The starting design is a helical minibinder of 72 residues, set against a DUF4476 domain-containing protein from Bacteroidota.

Target sequence: MKRLTSLLLLVLIWSACQPEGHPKGWQPLDLLPYGAPLTIMAPPGAEVKQGRMNSNLFKDVIIKGGDDYNVQLFIATALTNDIARLKNEQLSIVKRNRYFRRVVREDAAGFIYQMMIDSLPSYGFRFVKIQGDGEYTFQTGMGNIFTQEEAQLMYEAVK

Starting binder: MNRKLSPEQIAEIVEIFKKNFPGLIDLEIVKEAAKAGSLTALRTVMNDPEANGKEEAVKEAIEALEKLILSN

All structures and binding effects here are computed, and nothing has been measured.

Binder helix 3 runs through the middle of the interface, laying L39, R43 and T44 across the target's aromatic strand residues F58 and F74, while T40 hydrogen bonds to target E135. On one flank, binder I29 meets target I93, and D26 and E32 pair with target R96. On the other, helix 4 covers the target's loop residues M53 to L57. Each step edits the reference, the best design so far, which at first is this one.

## Step 1: T40M and L70F

If T40M and L70F are engineered into this binder, the target is predicted to find it a looser partner. Methionine spreads over target F74, I75 and A76 but gives up threonine's hydrogen bond to E135, while F70 adds target N56 to its L57 contact. The binder shifts and loses polar links to target E89 and R96, which the extra packing apparently cannot repay.

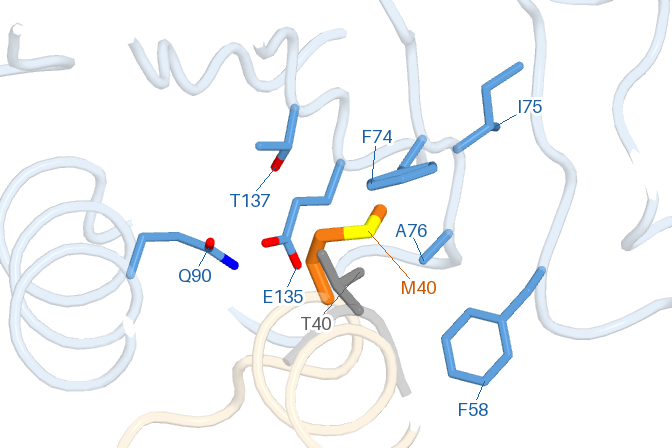
T40M, with the old side chain gray, the new one orange, and target residues including F74, E135 and T137 blue. Each close-up shows one of several predicted models, with close polar atoms joined by dashes; only those that persist from model to model count as bonds in the text.

## Step 2: L24A and D26L

L24A with D26L greatly weakens predicted binding, and the binder can no longer be placed reliably. Leucine cannot replace the salt bridge from D26 to target R96. L24 has no consistent target partner, though trimming it could loosen the binder's own fold.

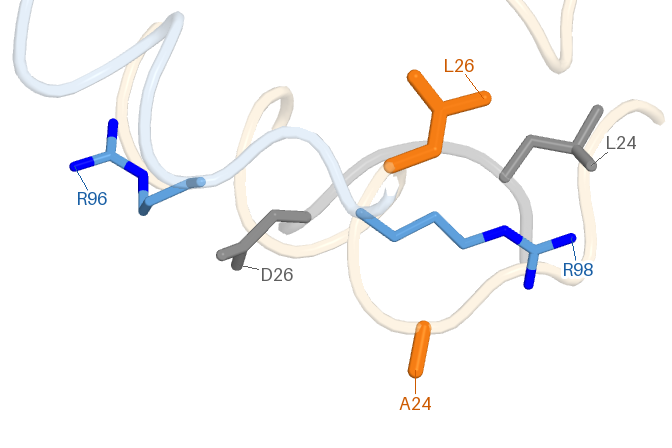
D26L and L24A, shown with target R96 and R98.

## Step 3: D26V and A41Y

In silico, D26V and A41Y should sharply lower affinity. Again the charge facing target R96 is gone, and a large ring replaces the methyl resting on target E89. Crowding is plausible, but there is no trustworthy complex to inspect.

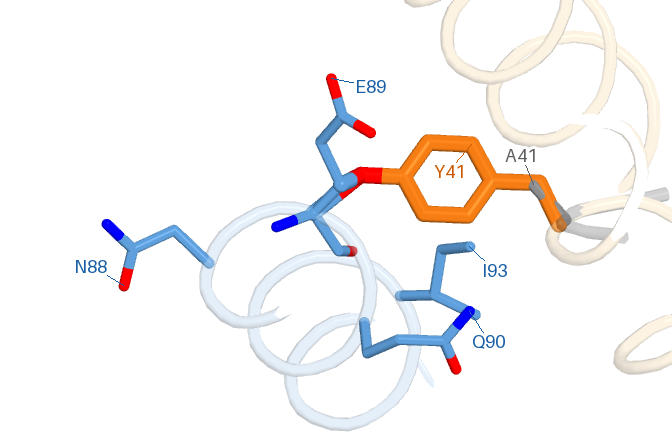
A41Y beside target E89, Q90 and I93.

## Step 4: L39V and E66H

Swap in L39V and E66H and the modelled binder ends up much weaker, with no settled position. Valine may fall short of target F58, which leucine reaches, and histidine may not reproduce glutamate's hydrogen bond to the backbone of target N56.

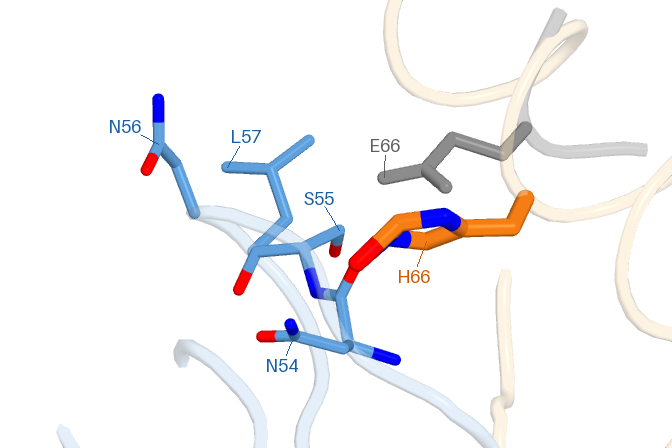
E66H beside target residues N54 to L57.

## Step 5: T40Y and E66S

In this model, T40Y and E66S appear to leave the binder far worse at binding. Its placement is uncertain, so only the old contacts guide us: tyrosine is probably too bulky for threonine's site at target E135 and T137, and serine too short to reach target N56.

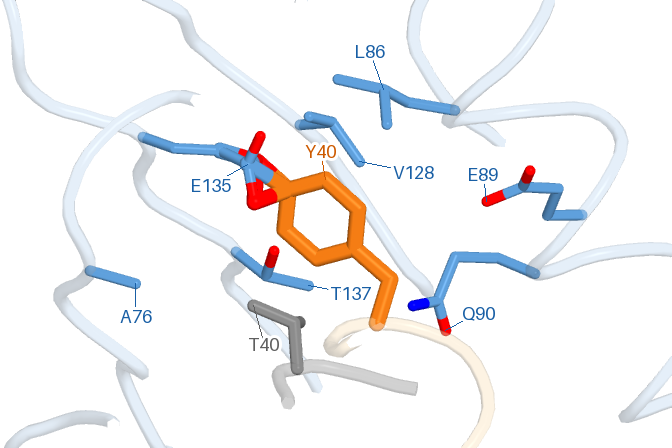
T40Y among target residues including Q90, E135 and T137.

## Step 6: I29S and S38Y

With I29S and S38Y built in, the target is expected to find the binder a far looser partner. Serine removes the hydrophobic cover over target I93 and R96, and tyrosine replaces a compact hydrogen bond donor to target E89. No dependable complex emerges, and either edit could be responsible.

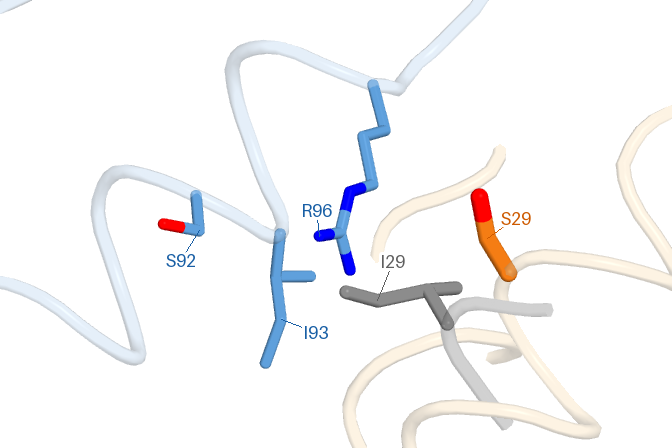
I29S facing target S92, I93 and R96.

## Step 7: S38Y and E66Y

S38Y with E66Y severely weakens computed binding and leaves the docking unresolved. The original side chains hydrogen bond to target E89 and N56, respectively. Tyrosine also offers a hydroxyl, but at the end of a rigid ring it probably misses those partners.

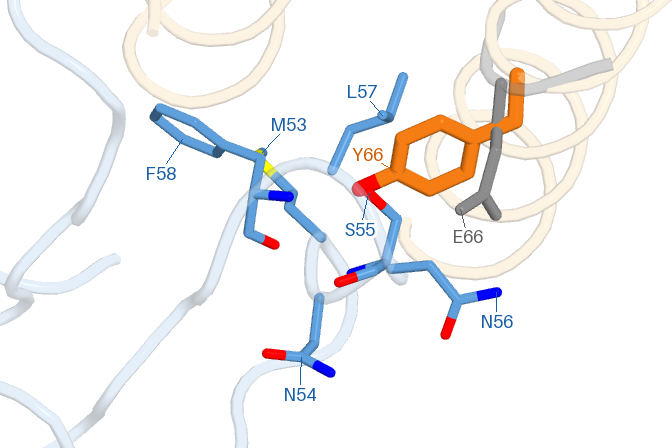
E66Y, with the variant laid onto the reference pose, near target N56, L57 and F58.

## Step 8: A41M and I62F

In silico, A41M and I62F should lower affinity a great deal. Both enlarge side chains that already touch the target, at E89 and M53 respectively. They may hold the surfaces apart, although the complex is too uncertain to show this.

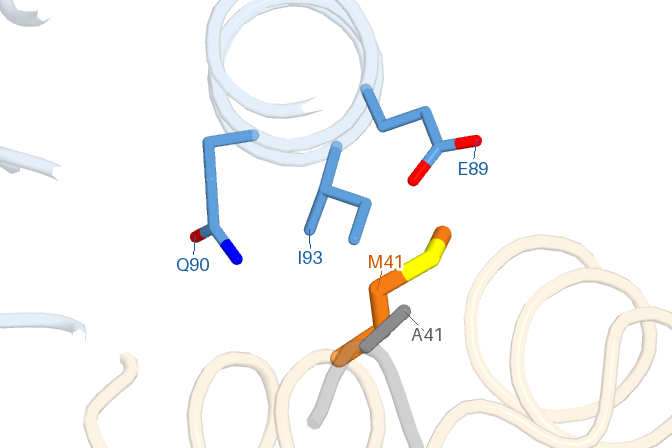
A41M beside target E89, Q90 and I93.

## Step 9: S38K and T44V

Swap in S38K and T44V and the prediction is a much weaker binder with no clear seat. Valine keeps threonine's shape but lacks the hydroxyl that bonds to target Q90. Lysine could in principle take over serine's link to target E89, but that possibility does not rescue the pair.

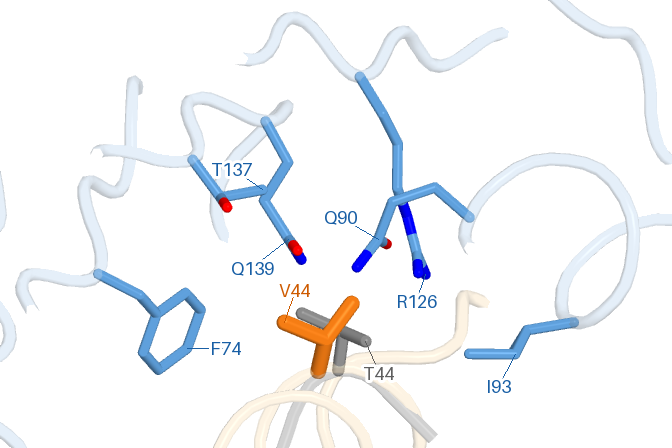
T44V among target residues including F74, Q90 and I93.

## Step 10: R3K and V45L

In this model, R3K and V45L appear to leave the binder far better at binding. Where R3 has no stable contact, K3 makes a backbone-to-backbone hydrogen bond with target L79, and binder L5 joins it against that residue. L45 meets target I93 as valine does, and its longer reach may help reseat the binder.

In the shifted pose, binder S38 trades target E89 for E135, binder L39 moves onto target A76, T77 and L79, and the backbone of binder A33 bonds to target E89. The bridge from binder E32 to target R96 is lost. Neither edit can be credited alone, and both carry forward in the new reference.

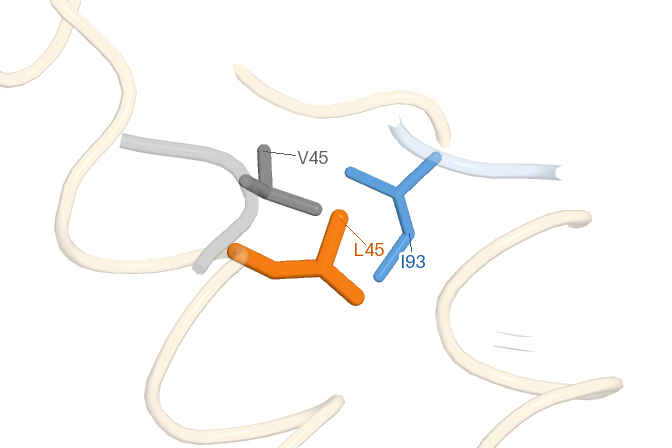
V45L against target I93.

## Step 11: S38V and T44D

If S38V and T44D go into this reference, the target should find it a far looser partner. Valine drops serine's hydrogen bond to target E135. Aspartate gains a salt bridge with target R126 but loses the bond to Q90, and holding a charge against target I93 may be costly.

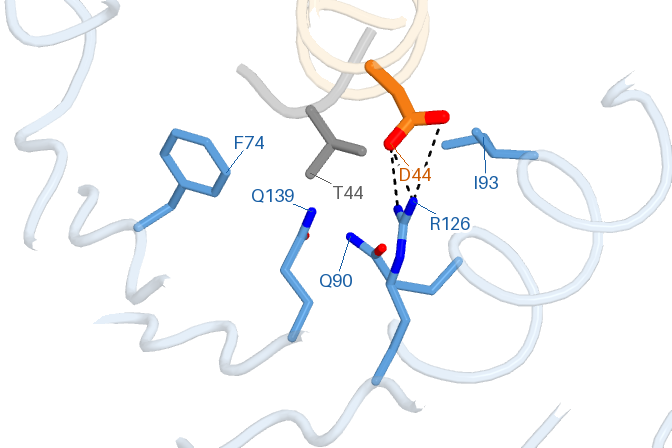
T44D among target residues including Q90, I93 and R126.

## Step 12: L39Y and R43W

L39Y with R43W greatly weakens modelled binding. Tyrosine leaves leucine's site at target A76, T77 and L79 for F58, while tryptophan gives up arginine's bridge to target D60 and leans toward M53. The binder shifts and its L5 lets go of target L79, suggesting a retreat toward the starting arrangement.

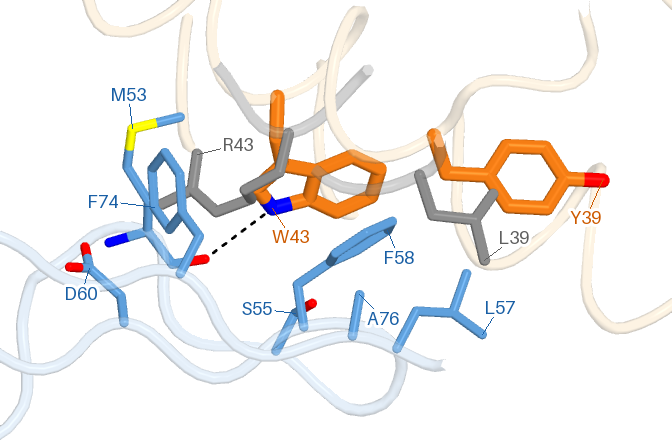
R43W and L39Y with target residues including M53, F58, D60 and A76.

## Step 13: K35E and I69V

In silico, K35E and I69V should cut affinity steeply. The local contacts explain little: K35 only grazes target R85, E35 finds no lasting partner, and V69 keeps isoleucine's contact with target L57. Elsewhere, though, binder L5 and A33 lose their holds on target L79 and E89.

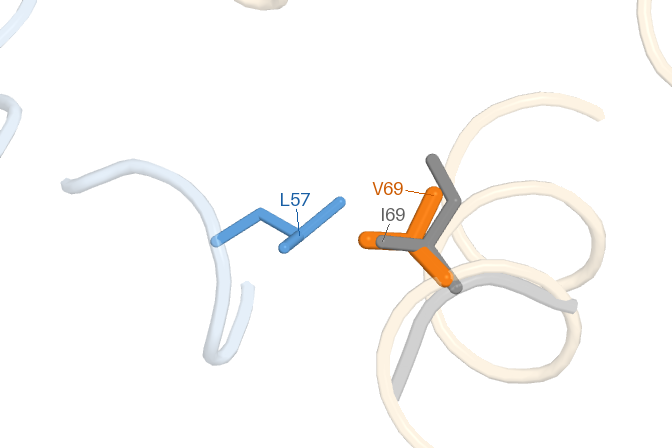
I69V beside target L57, with the old binder laid onto the new pose.

## Step 14: A41Q and R43W

Swap in A41Q and R43W and the binder is predicted to end up weaker. Glutamine turns alanine's glancing touch on target E89 into a hydrogen bond, and tryptophan spreads across target F58, F74 and their neighbours. However, the salt bridge to target D60 becomes a hydrogen bond, and the pose shifts, taking binder L5 off target L79. These losses may outweigh the added surface.

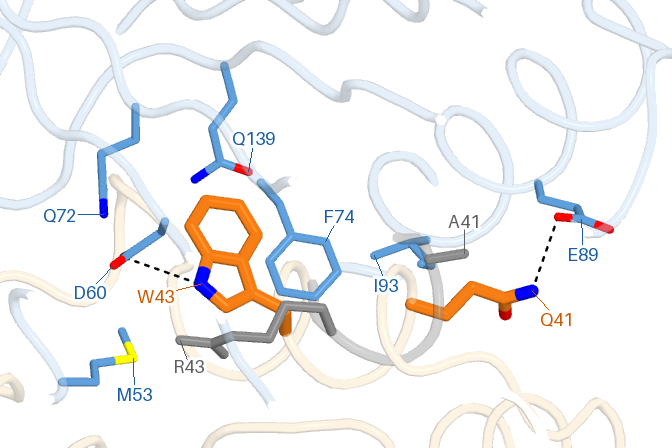
R43W and A41Q with target residues including D60, F74, E89 and I93.

## Step 15: L5V and I29W

In this model, L5V and I29W appear to leave the binder much worse at binding, with no credible docking. Valine shortens the side chain lying on target L79, and tryptophan may be too large for isoleucine's place against target R96.

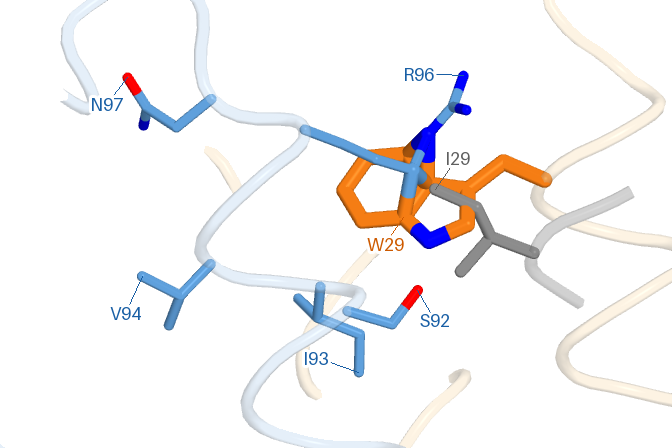
I29W beside target residues including S92, I93 and R96.

## Step 16: L39M and L70K

Once L39M and L70K are introduced, the target is expected to find the binder a far looser partner. Methionine abandons target A76, T77 and L79 for L57 and F58, and its backbone no longer bonds to target E135. Lysine loses leucine's contact with target N56 and L57, so lost packing at either site could explain the drop.

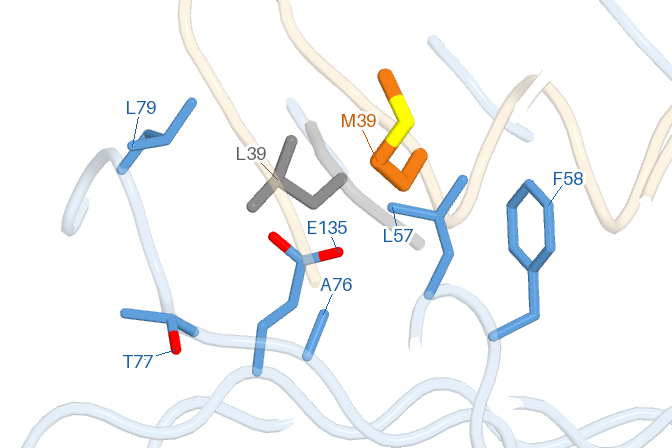
L39M with target residues including L57, F58, A76 and L79.

## Step 17: D26V and E66Q

D26V with E66Q sharply weakens predicted binding, leaving the complex ill defined. Glutamine could in principle keep glutamate's hydrogen bond to target N56, whereas valine cannot keep the salt bridge to target R96. That makes D26V the likelier cause, though it is not tested alone.

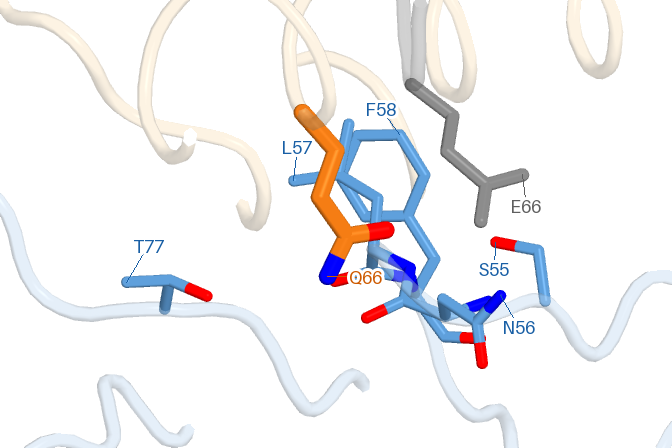
E66Q, with the variant laid onto the reference pose, near target N56 and L57.

## Step 18: K3A and R43M

In silico, K3A and R43M should not appreciably alter affinity. Alanine keeps the backbone hydrogen bond to target L79, so that contact does not need lysine. Methionine loses the bridge to target D60 but stays on F58 and F74 and adds target M53 and K59, perhaps an even trade. Neither edit is carried forward.

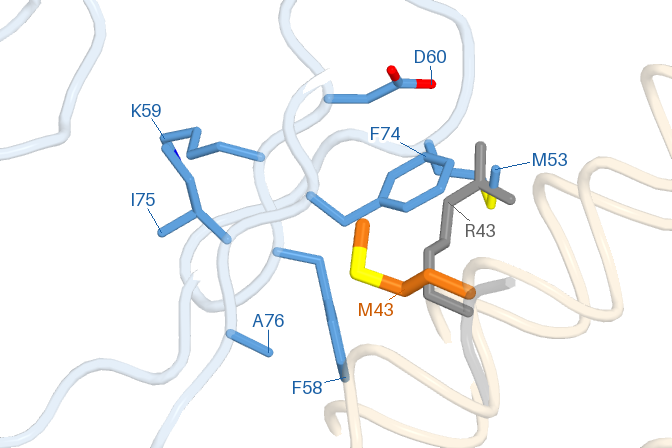
R43M among target residues including M53, F58, D60 and F74.

## Step 19: I29L and E55Q

Swap in I29L and E55Q and the binder is predicted to end up stronger. Where I29 touches only target R96, leucine also lies against S92 and I93, suggesting a closer fit to that helix. Binder Q55 stays on target M53 but gives up glutamate's salt bridge to target R52. The gain belongs to the pair, and both are kept.

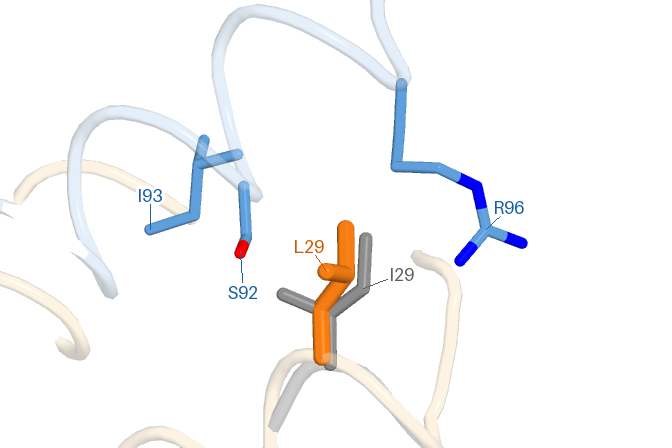
I29L against target S92, I93 and R96.

## What this target wants

The best design carries R3K, I29L, V45L and E55Q, and is predicted to bind far better than the start, with a confidently modelled interface.

Final binder: MNKKLSPEQIAEIVEIFKKNFPGLIDLELVKEAAKAGSLTALRTLMNDPEANGKQEAVKEAIEALEKLILSN

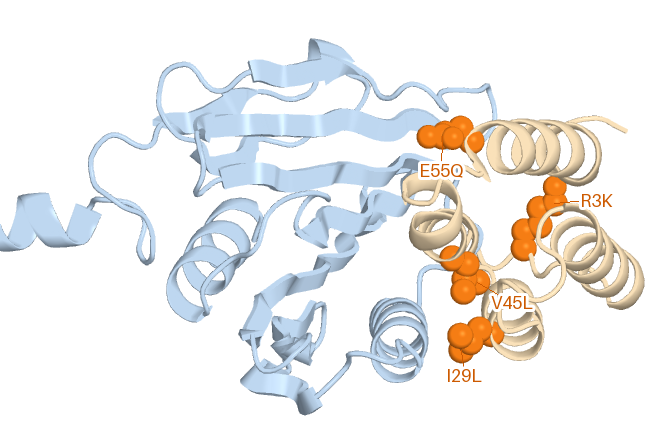
The whole final complex, with the target pale blue, the binder pale orange, and side chains that differ from the start as orange spheres.

Because the edits come in pairs, preferences at single positions are inferences. At the centre, the predictions favor small hydroxyl side chains at binder positions 38, 40 and 44, bonding to target E135, T137 and Q90, with a small alanine at 41. They favor leucines at 29 and 45 against target I93, and at 5 and 39 around target L79, where position 3 contributes through its backbone. Position 43 seems to suit a long, flexible side chain over target F58 and F74, either arginine or methionine.

At the edges, the predictions favor keeping binder D26 opposite target R96, binder E66 at target N56, and aliphatic residues at 69 and 70 on target L57. They argue against stripping the central hydrogen bonds, disturbing the packing around target L79, or adding aromatic bulk, since every variant with a new aromatic ring is predicted to bind less well.